How does an antibody grip a patch of protein where positive and negative charges sit side by side, next to a large aromatic ring? That was the problem posed by this site on an XRE-family DNA-binding transcriptional regulator from Paenibacillaceae. Every structure and verdict here reflects a model's prediction, and none was measured at the bench.

The target sequence: MLIWMLRSLMADRGIWSGAELARLLEERAGYRLSAPSISALLTQQPRQMKADTLDALCTALDCTPGELWRHTPRGQAEGA

The starting antibody Fv: VH: QVQLQQSGAELVKPGASVKISCKASGVSPTRNNFNWVKQRPGKGLEWIGQIDTRYGRINYNGKFKGKATLTADKSSSTAYMQLSSLSSEDSAVYFCARKPDDSPFLYLAYWGQGTSVTVSS VL: DIQMTQTTSSLSASLGDRVTISCRASQDINNFLNWYQQKPDGTVKLLIYYASLLASGVPSRFSGSGSGTDYSLTISNLEQEDIATYFCQQDRDPVFTFGGGTKLEIK

In silico complex, binder last:
């Protein structure tokens, strides 16, 4: 199971709005996303995404792909 | 099992300062986010601010800028809040709290037991 | 700042009753609304997040509903342990603000 961690990672970094995220993407990654695209990332878990978008988000937030897309293996045993 | 243990009750005089602590256990070493909340007797809860020491970010409620100073020690997973120039308005129970490490949501999943601060002359 | 209002400050009900606690935001908070329980000893725990999602370990007799500016916490089949004060809180934007609380007593 994949969990989209964007909002939590932004909060850790004091980033609270799509406009702030857009500026950070441009400043740190040289990457532009439309306001609707940023809004979708903040309100929904993406069903797919371009590798370039993933790379830019990780660059802008100083995180790994695994921190942004947290994975929990299916059927993993519980306890102990 | 995230647990937050706060320092003990404080009785202080007006004009003084006090520093209270919140030690986290059972937490991921990669996340070091703490929130502080004030509860005066007969009043609701007020968010004071948050600190994230991994990225050096502190976000204050503007009402508490100049009153509260948030710091943390990443190596001991301990957050601190100093309250300065104390007055009777600062008499309250102060909670530390943390959002979940493994969820995209910002709710306060874990709460300390609270620290009572009493300002009396 | 987003104001959170709980117009009922205290509520008295019988064991087994169903109660609803209301919370209103001064502007649309897009379901970024949490409910907390504070027991008489002062301990606080999360009950509901994102308006309607039940926190881990919370009994299913607790439920949340609402959208936009109007939200509710419902407690079914009241038990003695439900004696507490209930706070709503928005986490859409800082400053994160709480409602004034609703104290629930069992008569």
């Amino acid at each position: 199971m994949l969990i989209w961690m964007l909002r939590s990672l932004m909060a850790d970094r004091g980033i609270w709005s799509g406009a702030e995220l857009a500026r950070l993407l441009e400043e740190r990654a040289g990457y532009r996303l439309s306001a609707p695209s940023i809004s979708a990332l903040l309100t929904q878990q993406p069903r797919q995404m371009k590798a370039d978008t993933l790379d830019a988000l990780c660059t802008a937030l100083d995180c790994t792909p695994g921190e942004l897309w947290r994975h929990t293996p299916r059927g993993q045993a519980e306890g102990a | 099992q995230v647990q937050l243990q706060q320092s003990g009750a404080e009785l202080v005089k007006p004009g003084a300062s006090v520093k209270i602590s919140c030690k986290a256990s059972g937490v991921s070493p990669t996340r070091n986010n703490f929130n502080w909340v004030k509860q005066r007797p007969g009043k609701g809860l007020e968010w004071i601010g948050q600190i994230d020491t991994r990225y050096g970010r502190i976000n204050y409620n503007g009402k508490f800028k100049g009153k509260a100073t948030l710091t943390a020690d990443k190596s001991s997973s301990t957050a601190y809040m100093q309250l300065s120039s104390l007055s009777s308005e600062d008499s309250a129970v102060y909670f530390c709290a943390r959002k979940p490490d493994d969820s995209p949501f910002l709710y306060l999943a874990y709460w300390g037991q609270g620290t009572s601060v009493t300002v009396s002359s | 700042d987003i104001q959170m209002t709980q117009t009922t400050s205290s509520l008295s009900a019988s064991l087994g009753d169903r109660v609803t606690i209301s919370c209103r935001a001064s502007q649309d908070i897009n379901n970024f609304l949490n409910w907390y329980q504070q027991k008489p000893d002062g301990t606080v725990k999360l009950l509901i997040y994102y308006a309607s999602l039940l926190a881990s370990g919370v009994p299913s007799r607790f439920s949340g509903s609402g959208s936009g500016t109007d939200y509710s916490l419902t407690i079914s089949n009241l038990e003695q342990e439900d004696i507490a004060t209930y706070f709503c809180q928005q986490d859409r934007d800082p400053v994160f603000t709480f409602g004034g609380g609703t104290k629930l007593e069992i008569k």

Numbering runs sequentially along each chain. Antibody residues are marked VH or VL, and unmarked residues belong to the target. Each mutant was compared with its parent, the best design up to that point.

## Mutant 1: CDR-H3

VH Asp102Trp was probably a neutral change for predicted binding. The indole rested against Arg70, as the aspartate had, while VH Arg57 lost its hydrogen bond to the Arg13 backbone. The position apparently did not need its negative charge. The starting design remained the parent.

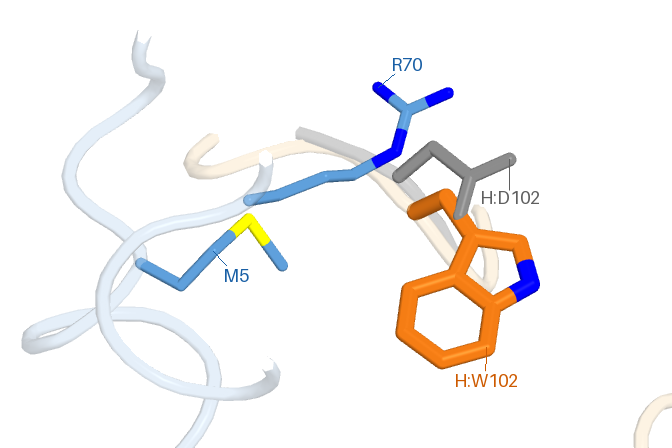
VH Asp102Trp near Met5 and Arg70, with the old side chain gray, the new one orange and target residues blue. The close-ups each come from a single predicted structure, whose polar contacts are dashed; the discussion ignores those that don't recur across predictions.

## Mutant 2: CDR-H2 and CDR-L3

With VH Tyr55Asn + VL Arg92Leu + VL Pro94Ser, the antibody was expected to bind less tightly. In the parent, VH Tyr55 lay against Arg13 and hydrogen-bonded to it and to the Asp62 backbone. VL Arg92 bonded to Arg7 through its own backbone, and VL Pro94 touched Trp16. The discarded mutant had no reliable pose. Asparagine may have been too short to replace the tyrosine, but that substitution was not tested alone.

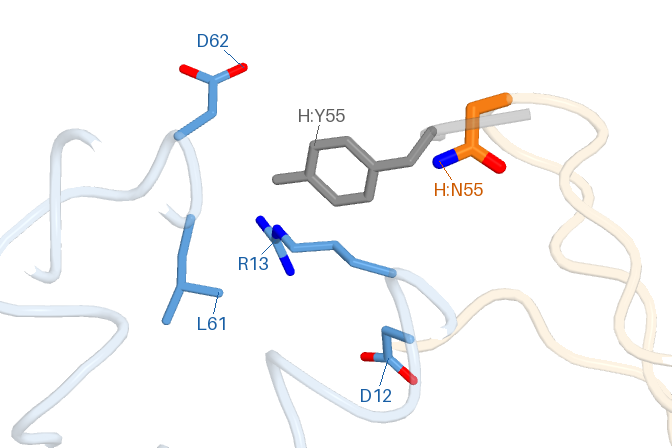
VH Tyr55Asn with Asp12, Arg13, Leu61 and Asp62.

## Mutant 3: CDR-H1 and CDR-H3

The thing to know about VH Arg31Glu + Asp101Gln + Asp102Leu is that it left the predicted interaction about as strong. VH Glu31 lost the arginine's hydrogen bond to Ser8 and salt bridge to Asp12, and VH Gln101 made no lasting contact. VH Leu102 stayed against Arg70 and added a hydrogen bond through its backbone. Losses and gains may have cancelled, and the parent stayed.

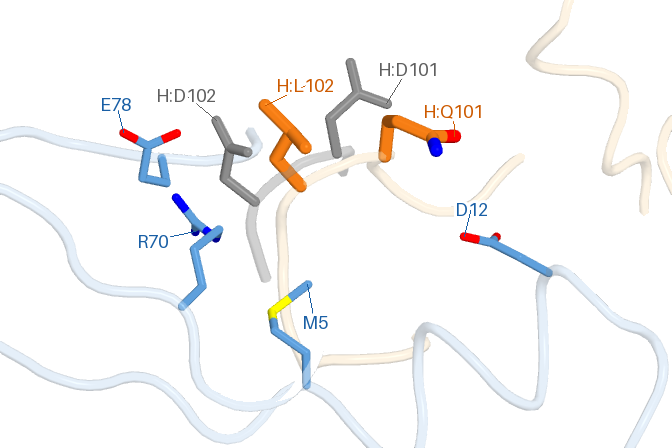
VH Asp102Leu and Asp101Gln with Met5, Asp12, Arg70 and Glu78.

## Mutant 4: CDR-H3 and CDR-L3

Per the model, VH Pro100Gln + VH Ser103Leu + VL Arg92Gln probably left recognition intact. Both VH positions were marginal to the interface before and after. VL Gln92 kept the hydrogen bond to Arg7, which came from the backbone and so needed no arginine. CDR-H2 shed some polar contacts but gained a contact with Gly14. Nothing was carried forward.

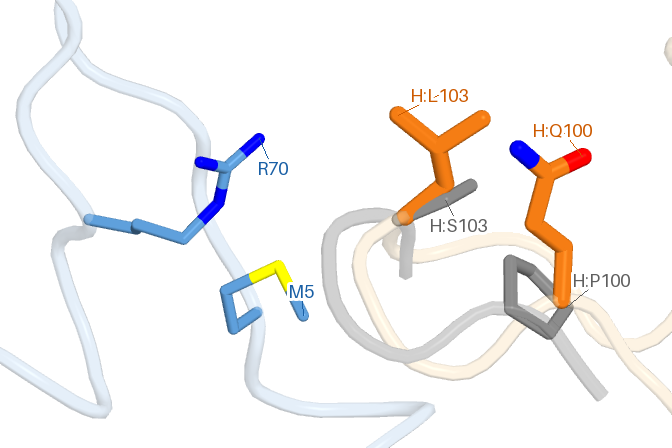
VH Ser103Leu and Pro100Gln with Met5 and Arg70.

## Mutant 5: CDR-H3 and CDR-L1

The VH Pro100Trp + VH Ser103Arg + VL Phe32Thr mutant was predicted to bind less avidly than the parent. VL Phe32 had lain against Arg7, a favorable pairing of ring and cation that threonine cannot reproduce. The bulky newcomers, at positions that had only grazed the target, might also have distorted CDR-H3. Without a dependable pose the causes could not be separated, and the mutant was dropped.

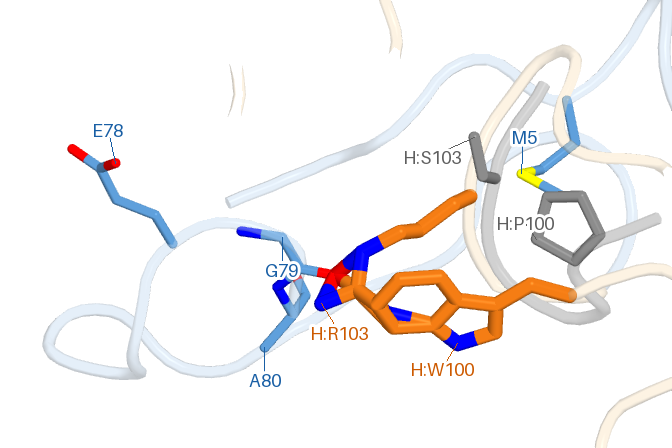
VH Ser103Arg and Pro100Trp with Met5, Glu78, Gly79 and Ala80.

## Mutant 6: CDR-H1 and CDR-H3

VH Arg31Phe + Asp102Glu + Leu106Tyr probably made a worse binder, as modelled, and was set aside. It could not be placed with confidence. Mutant 3 had tolerated changes at VH 31 and 102, which cast some suspicion on VH 106. The leucine there had nestled against Arg7 and Ala11, where a tyrosine may not have fitted.

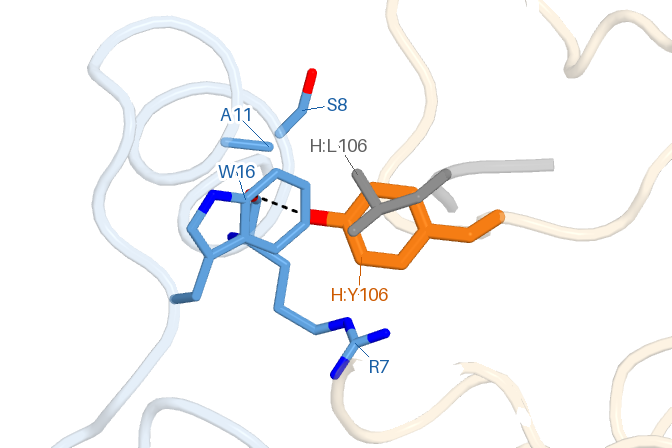
VH Leu106Tyr with Arg7, Ser8, Ala11 and Trp16.

## Mutant 7: CDR-H2

With VH Arg57Tyr, the antibody was expected to bind more tightly. The arginine had hydrogen-bonded to the Arg13 backbone, but it had also pressed one positive residue against another. Tyrosine gave up that bond and lay across Asp12 and Arg13, plausibly easing repulsion while covering the helix. Nearby, VH Tyr55 switched its hydrogen bonding from Arg13 and Asp62 to Glu67. This mutant became the parent.

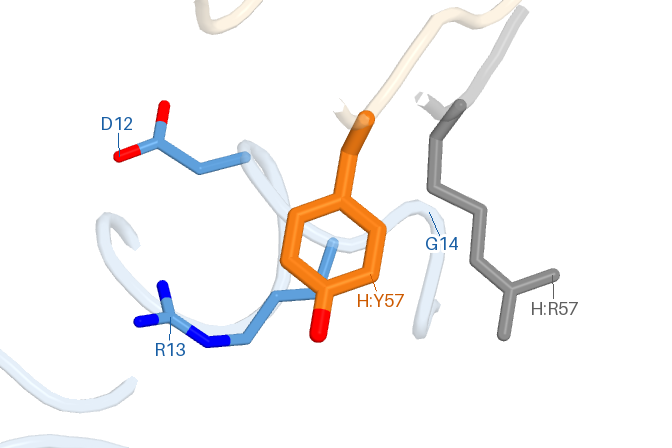
VH Arg57Tyr with Asp12, Arg13 and Gly14.

## Mutant 8: VL framework

The thing to know about VL Tyr49Val is that it greatly weakened the predicted interaction. The tyrosine had no stable contact with the target, yet the mutant had no trustworthy pose, so contacts did not explain the loss. Perhaps the ring supported neighboring loops. The tyrosine was kept.

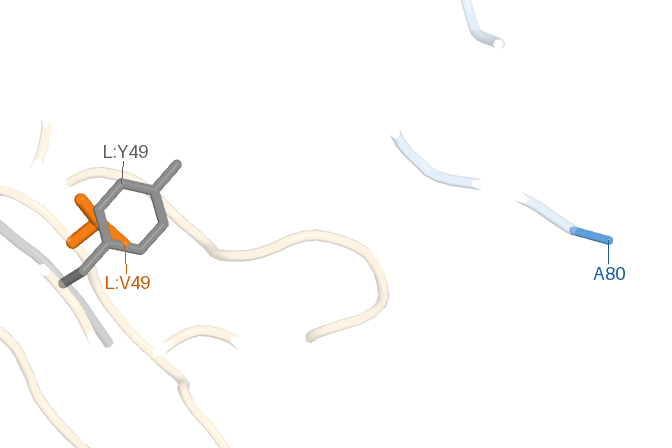
VL Tyr49Val with Ala80.

## Mutant 9: CDR-H3

Per the model, VH Ser103Glu probably impaired recognition. Serine and glutamate alike only brushed Met5 and Ser8, so the contacts offered no explanation. Since leucine had been tolerated here in mutant 4, an unpaired charge was a likelier cost than size. The serine stayed.

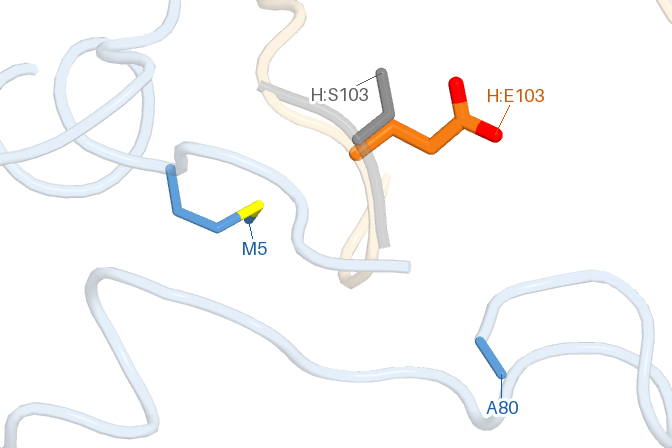
VH Ser103Glu with Met5 and Ala80.

## Mutant 10: Across both chains

The VH Asn33Val + VH Tyr57Lys + VH Asp101Leu + VL Phe96Tyr mutant was predicted to bind more avidly than the parent. The pose shifted. VH 33 traded a hydrogen bond to Asp12 for nonpolar contact with Trp16. VH Lys57 left Asp12 and Arg13 for Gly14 and a salt bridge to Glu20, so its positive charge had an acidic partner. Neither VH Leu101 nor VL Tyr96 held a steady contact, though VL Phe96 had touched Trp16.

VH Gln50 and Asp52 settled against Trp16, the latter escaping its like-charge neighbor Asp12. No single substitution could claim the gain, and all passed into the new parent.

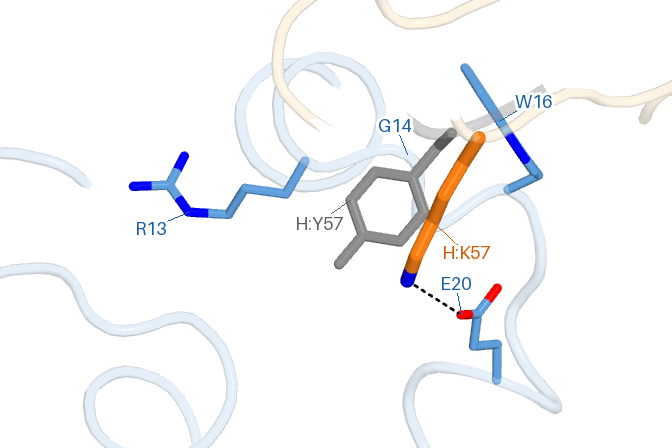
VH Tyr57Lys with Arg13, Gly14, Trp16 and Glu20, the old binder overlaid on the new pose.

## Mutant 11: CDR-H2 and CDR-L3

VH Asp52Ala + VL Arg92Leu + VL Pro94Ser probably made a better binder, by the model's account. VH Ala52 let go of Gly14 but kept Trp16, and a methyl group plausibly suited that ring better than a carboxylate. VL Leu92 preserved the backbone bond to Arg7, VL Ser94 met Trp16 more fully than the proline had, and VH Arg54 came to rest on Asp12 and Arg13.

The same VL pair had appeared in mutant 2, which pointed toward VH Tyr55Asn as the trouble there, although the parents differed. This mutant became the parent.

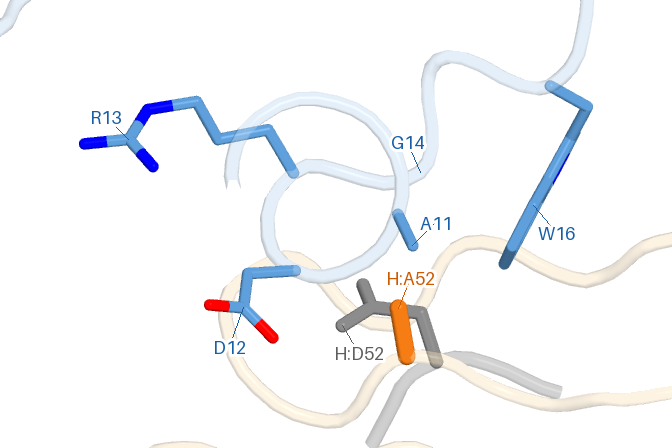
VH Asp52Ala with Ala11, Asp12, Arg13, Gly14 and Trp16.

## Mutant 12: CDR-H2

With VH Ile58Thr, the antibody was expected to bind about as tightly. The isoleucine had skimmed Trp16, and the threonine hydrogen-bonded to it through its own backbone. That extra bond brought no clear benefit, and the substitution was not kept.

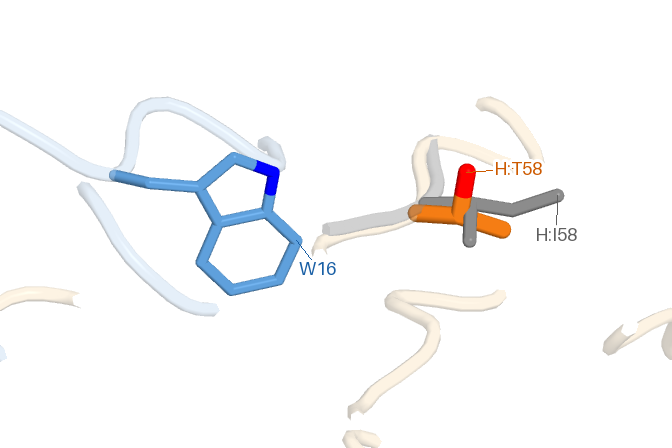
VH Ile58Thr with Trp16.

## Mutant 13: CDR-H2, CDR-H3 and CDR-L3

The thing to know about VH Ala52Trp + VH Lys99His + VH Leu106Glu + VL Leu92Trp is that it severely weakened the predicted interaction. No credible pose emerged, and the parent stood. VH Lys99 had hydrogen-bonded to Ser8, touched Ala11 and formed a salt bridge with Asp12, a job ill suited to a shorter, mostly neutral histidine. Glutamate removed the nonpolar surface that VH Leu106 offered Arg7, and the tryptophans may have crowded Trp16 and Arg7. Any of these could have contributed.

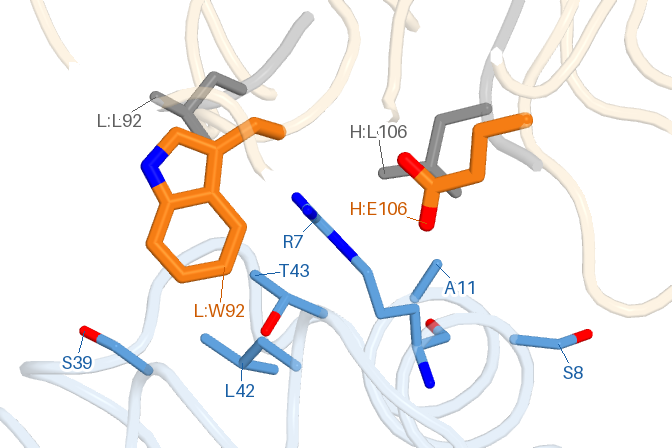
VL Leu92Trp and VH Leu106Glu with Arg7, Ser8, Ala11, Ser39, Leu42 and Thr43.

## Mutant 14: CDR-H2 and CDR-L3

Per the model, VH Gln50Leu + VH Asn59Leu + VL Asp91Glu probably impaired recognition. VL Glu91 kept the backbone bond to Arg7 and added a salt bridge to it. Both leucines touched Trp16, as their predecessors had, but VH Val33 and Ala52 lost hold of the ring. Disturbed packing there may have outweighed the new charge pairing, and the mutant was dropped.

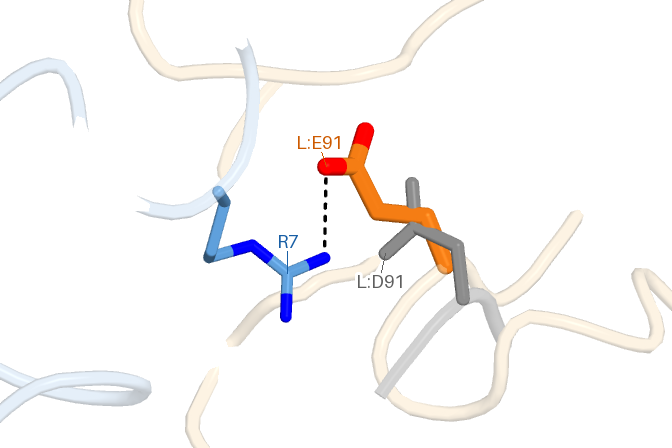
VL Asp91Glu with Arg7.

## Mutant 15: Across both chains

The VH Pro29Leu + VH Ala52Asp + VH Leu101Asp + VL Leu92Phe mutant was predicted to bind less avidly than the parent. VH 29 and 101 had little or no contact in either form. VH Asp52 returned to Gly14 and Trp16, and VH Arg54 left Asp12 and Arg13, reversing changes seen in mutant 11. VL Phe92 touched Thr43 but lost the backbone bond to Arg7, and a new salt bridge from VL Asp91 to Arg7 evidently did not compensate. The parent was retained.

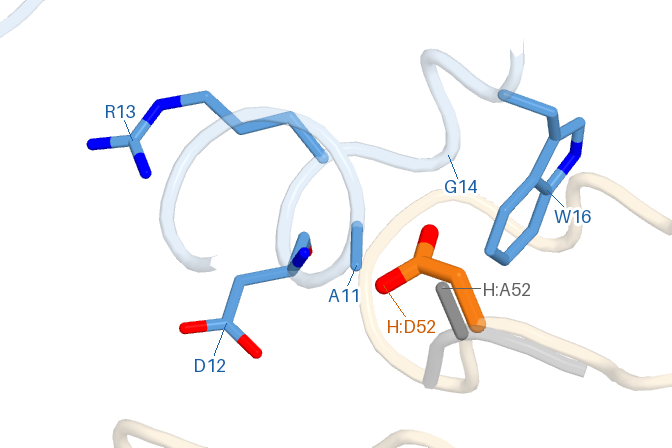
VH Ala52Asp with Ala11, Asp12, Arg13, Gly14 and Trp16.

## What the predictions favored

The best design was mutant 11, with a confidently modelled interface and far better predicted binding than the start. It carried VH Asn33Val + Asp52Ala + Arg57Lys + Asp101Leu and VL Arg92Leu + Pro94Ser + Phe96Tyr.

Its sequence: VH: QVQLQQSGAELVKPGASVKISCKASGVSPTRNVFNWVKQRPGKGLEWIGQIATRYGKINYNGKFKGKATLTADKSSSTAYMQLSSLSSEDSAVYFCARKPLDSPFLYLAYWGQGTSVTVSS VL: DIQMTQTTSSLSASLGDRVTISCRASQDINNFLNWYQQKPDGTVKLLIYYASLLASGVPSRFSGSGSGTDYSLTISNLEQEDIATYFCQQDLDSVYTFGGGTKLEIK

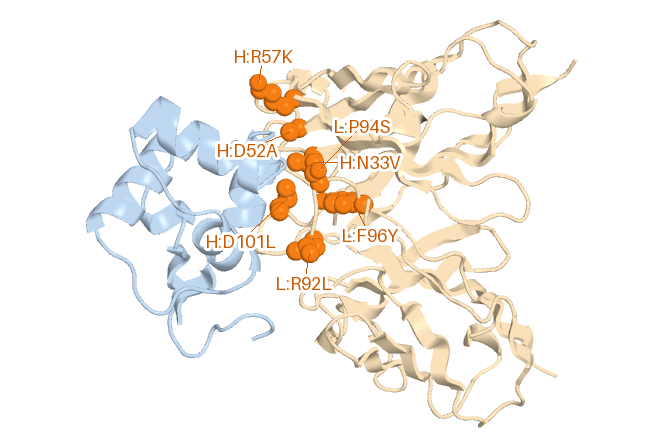
The final complex, with the target pale blue, the binder pale orange and side chains that differ from the start as orange spheres.

The predictions favored surrounding Trp16 with compact, uncharged side chains: VH Val33, Gln50, Ala52 and Asn59, and VL Ser94. Along the neighboring helix, they favored a long cation at VH 99 for Ser8 and Asp12, and the ring of VH Tyr55 against Arg13. At VH 57, tyrosine outdid arginine, and lysine served in the shifted pose beside Gly14. Arg7 was held by aromatic VL Phe32, aliphatic VH Leu106 and the backbone of VL 91 and 92, while VH Pro104 covered Ile3 and Met5.

The predictions argued against trimming VL Tyr49 or placing glutamate at VH 103. Less certainly, since these came in combinations, they disfavored aspartate or tryptophan at VH 52, aromatics at VL 92 and replacing VH Leu106. An added salt bridge or hydrogen bond was no guarantee of improvement, and the favored design kept close packing around both Trp16 and Arg7.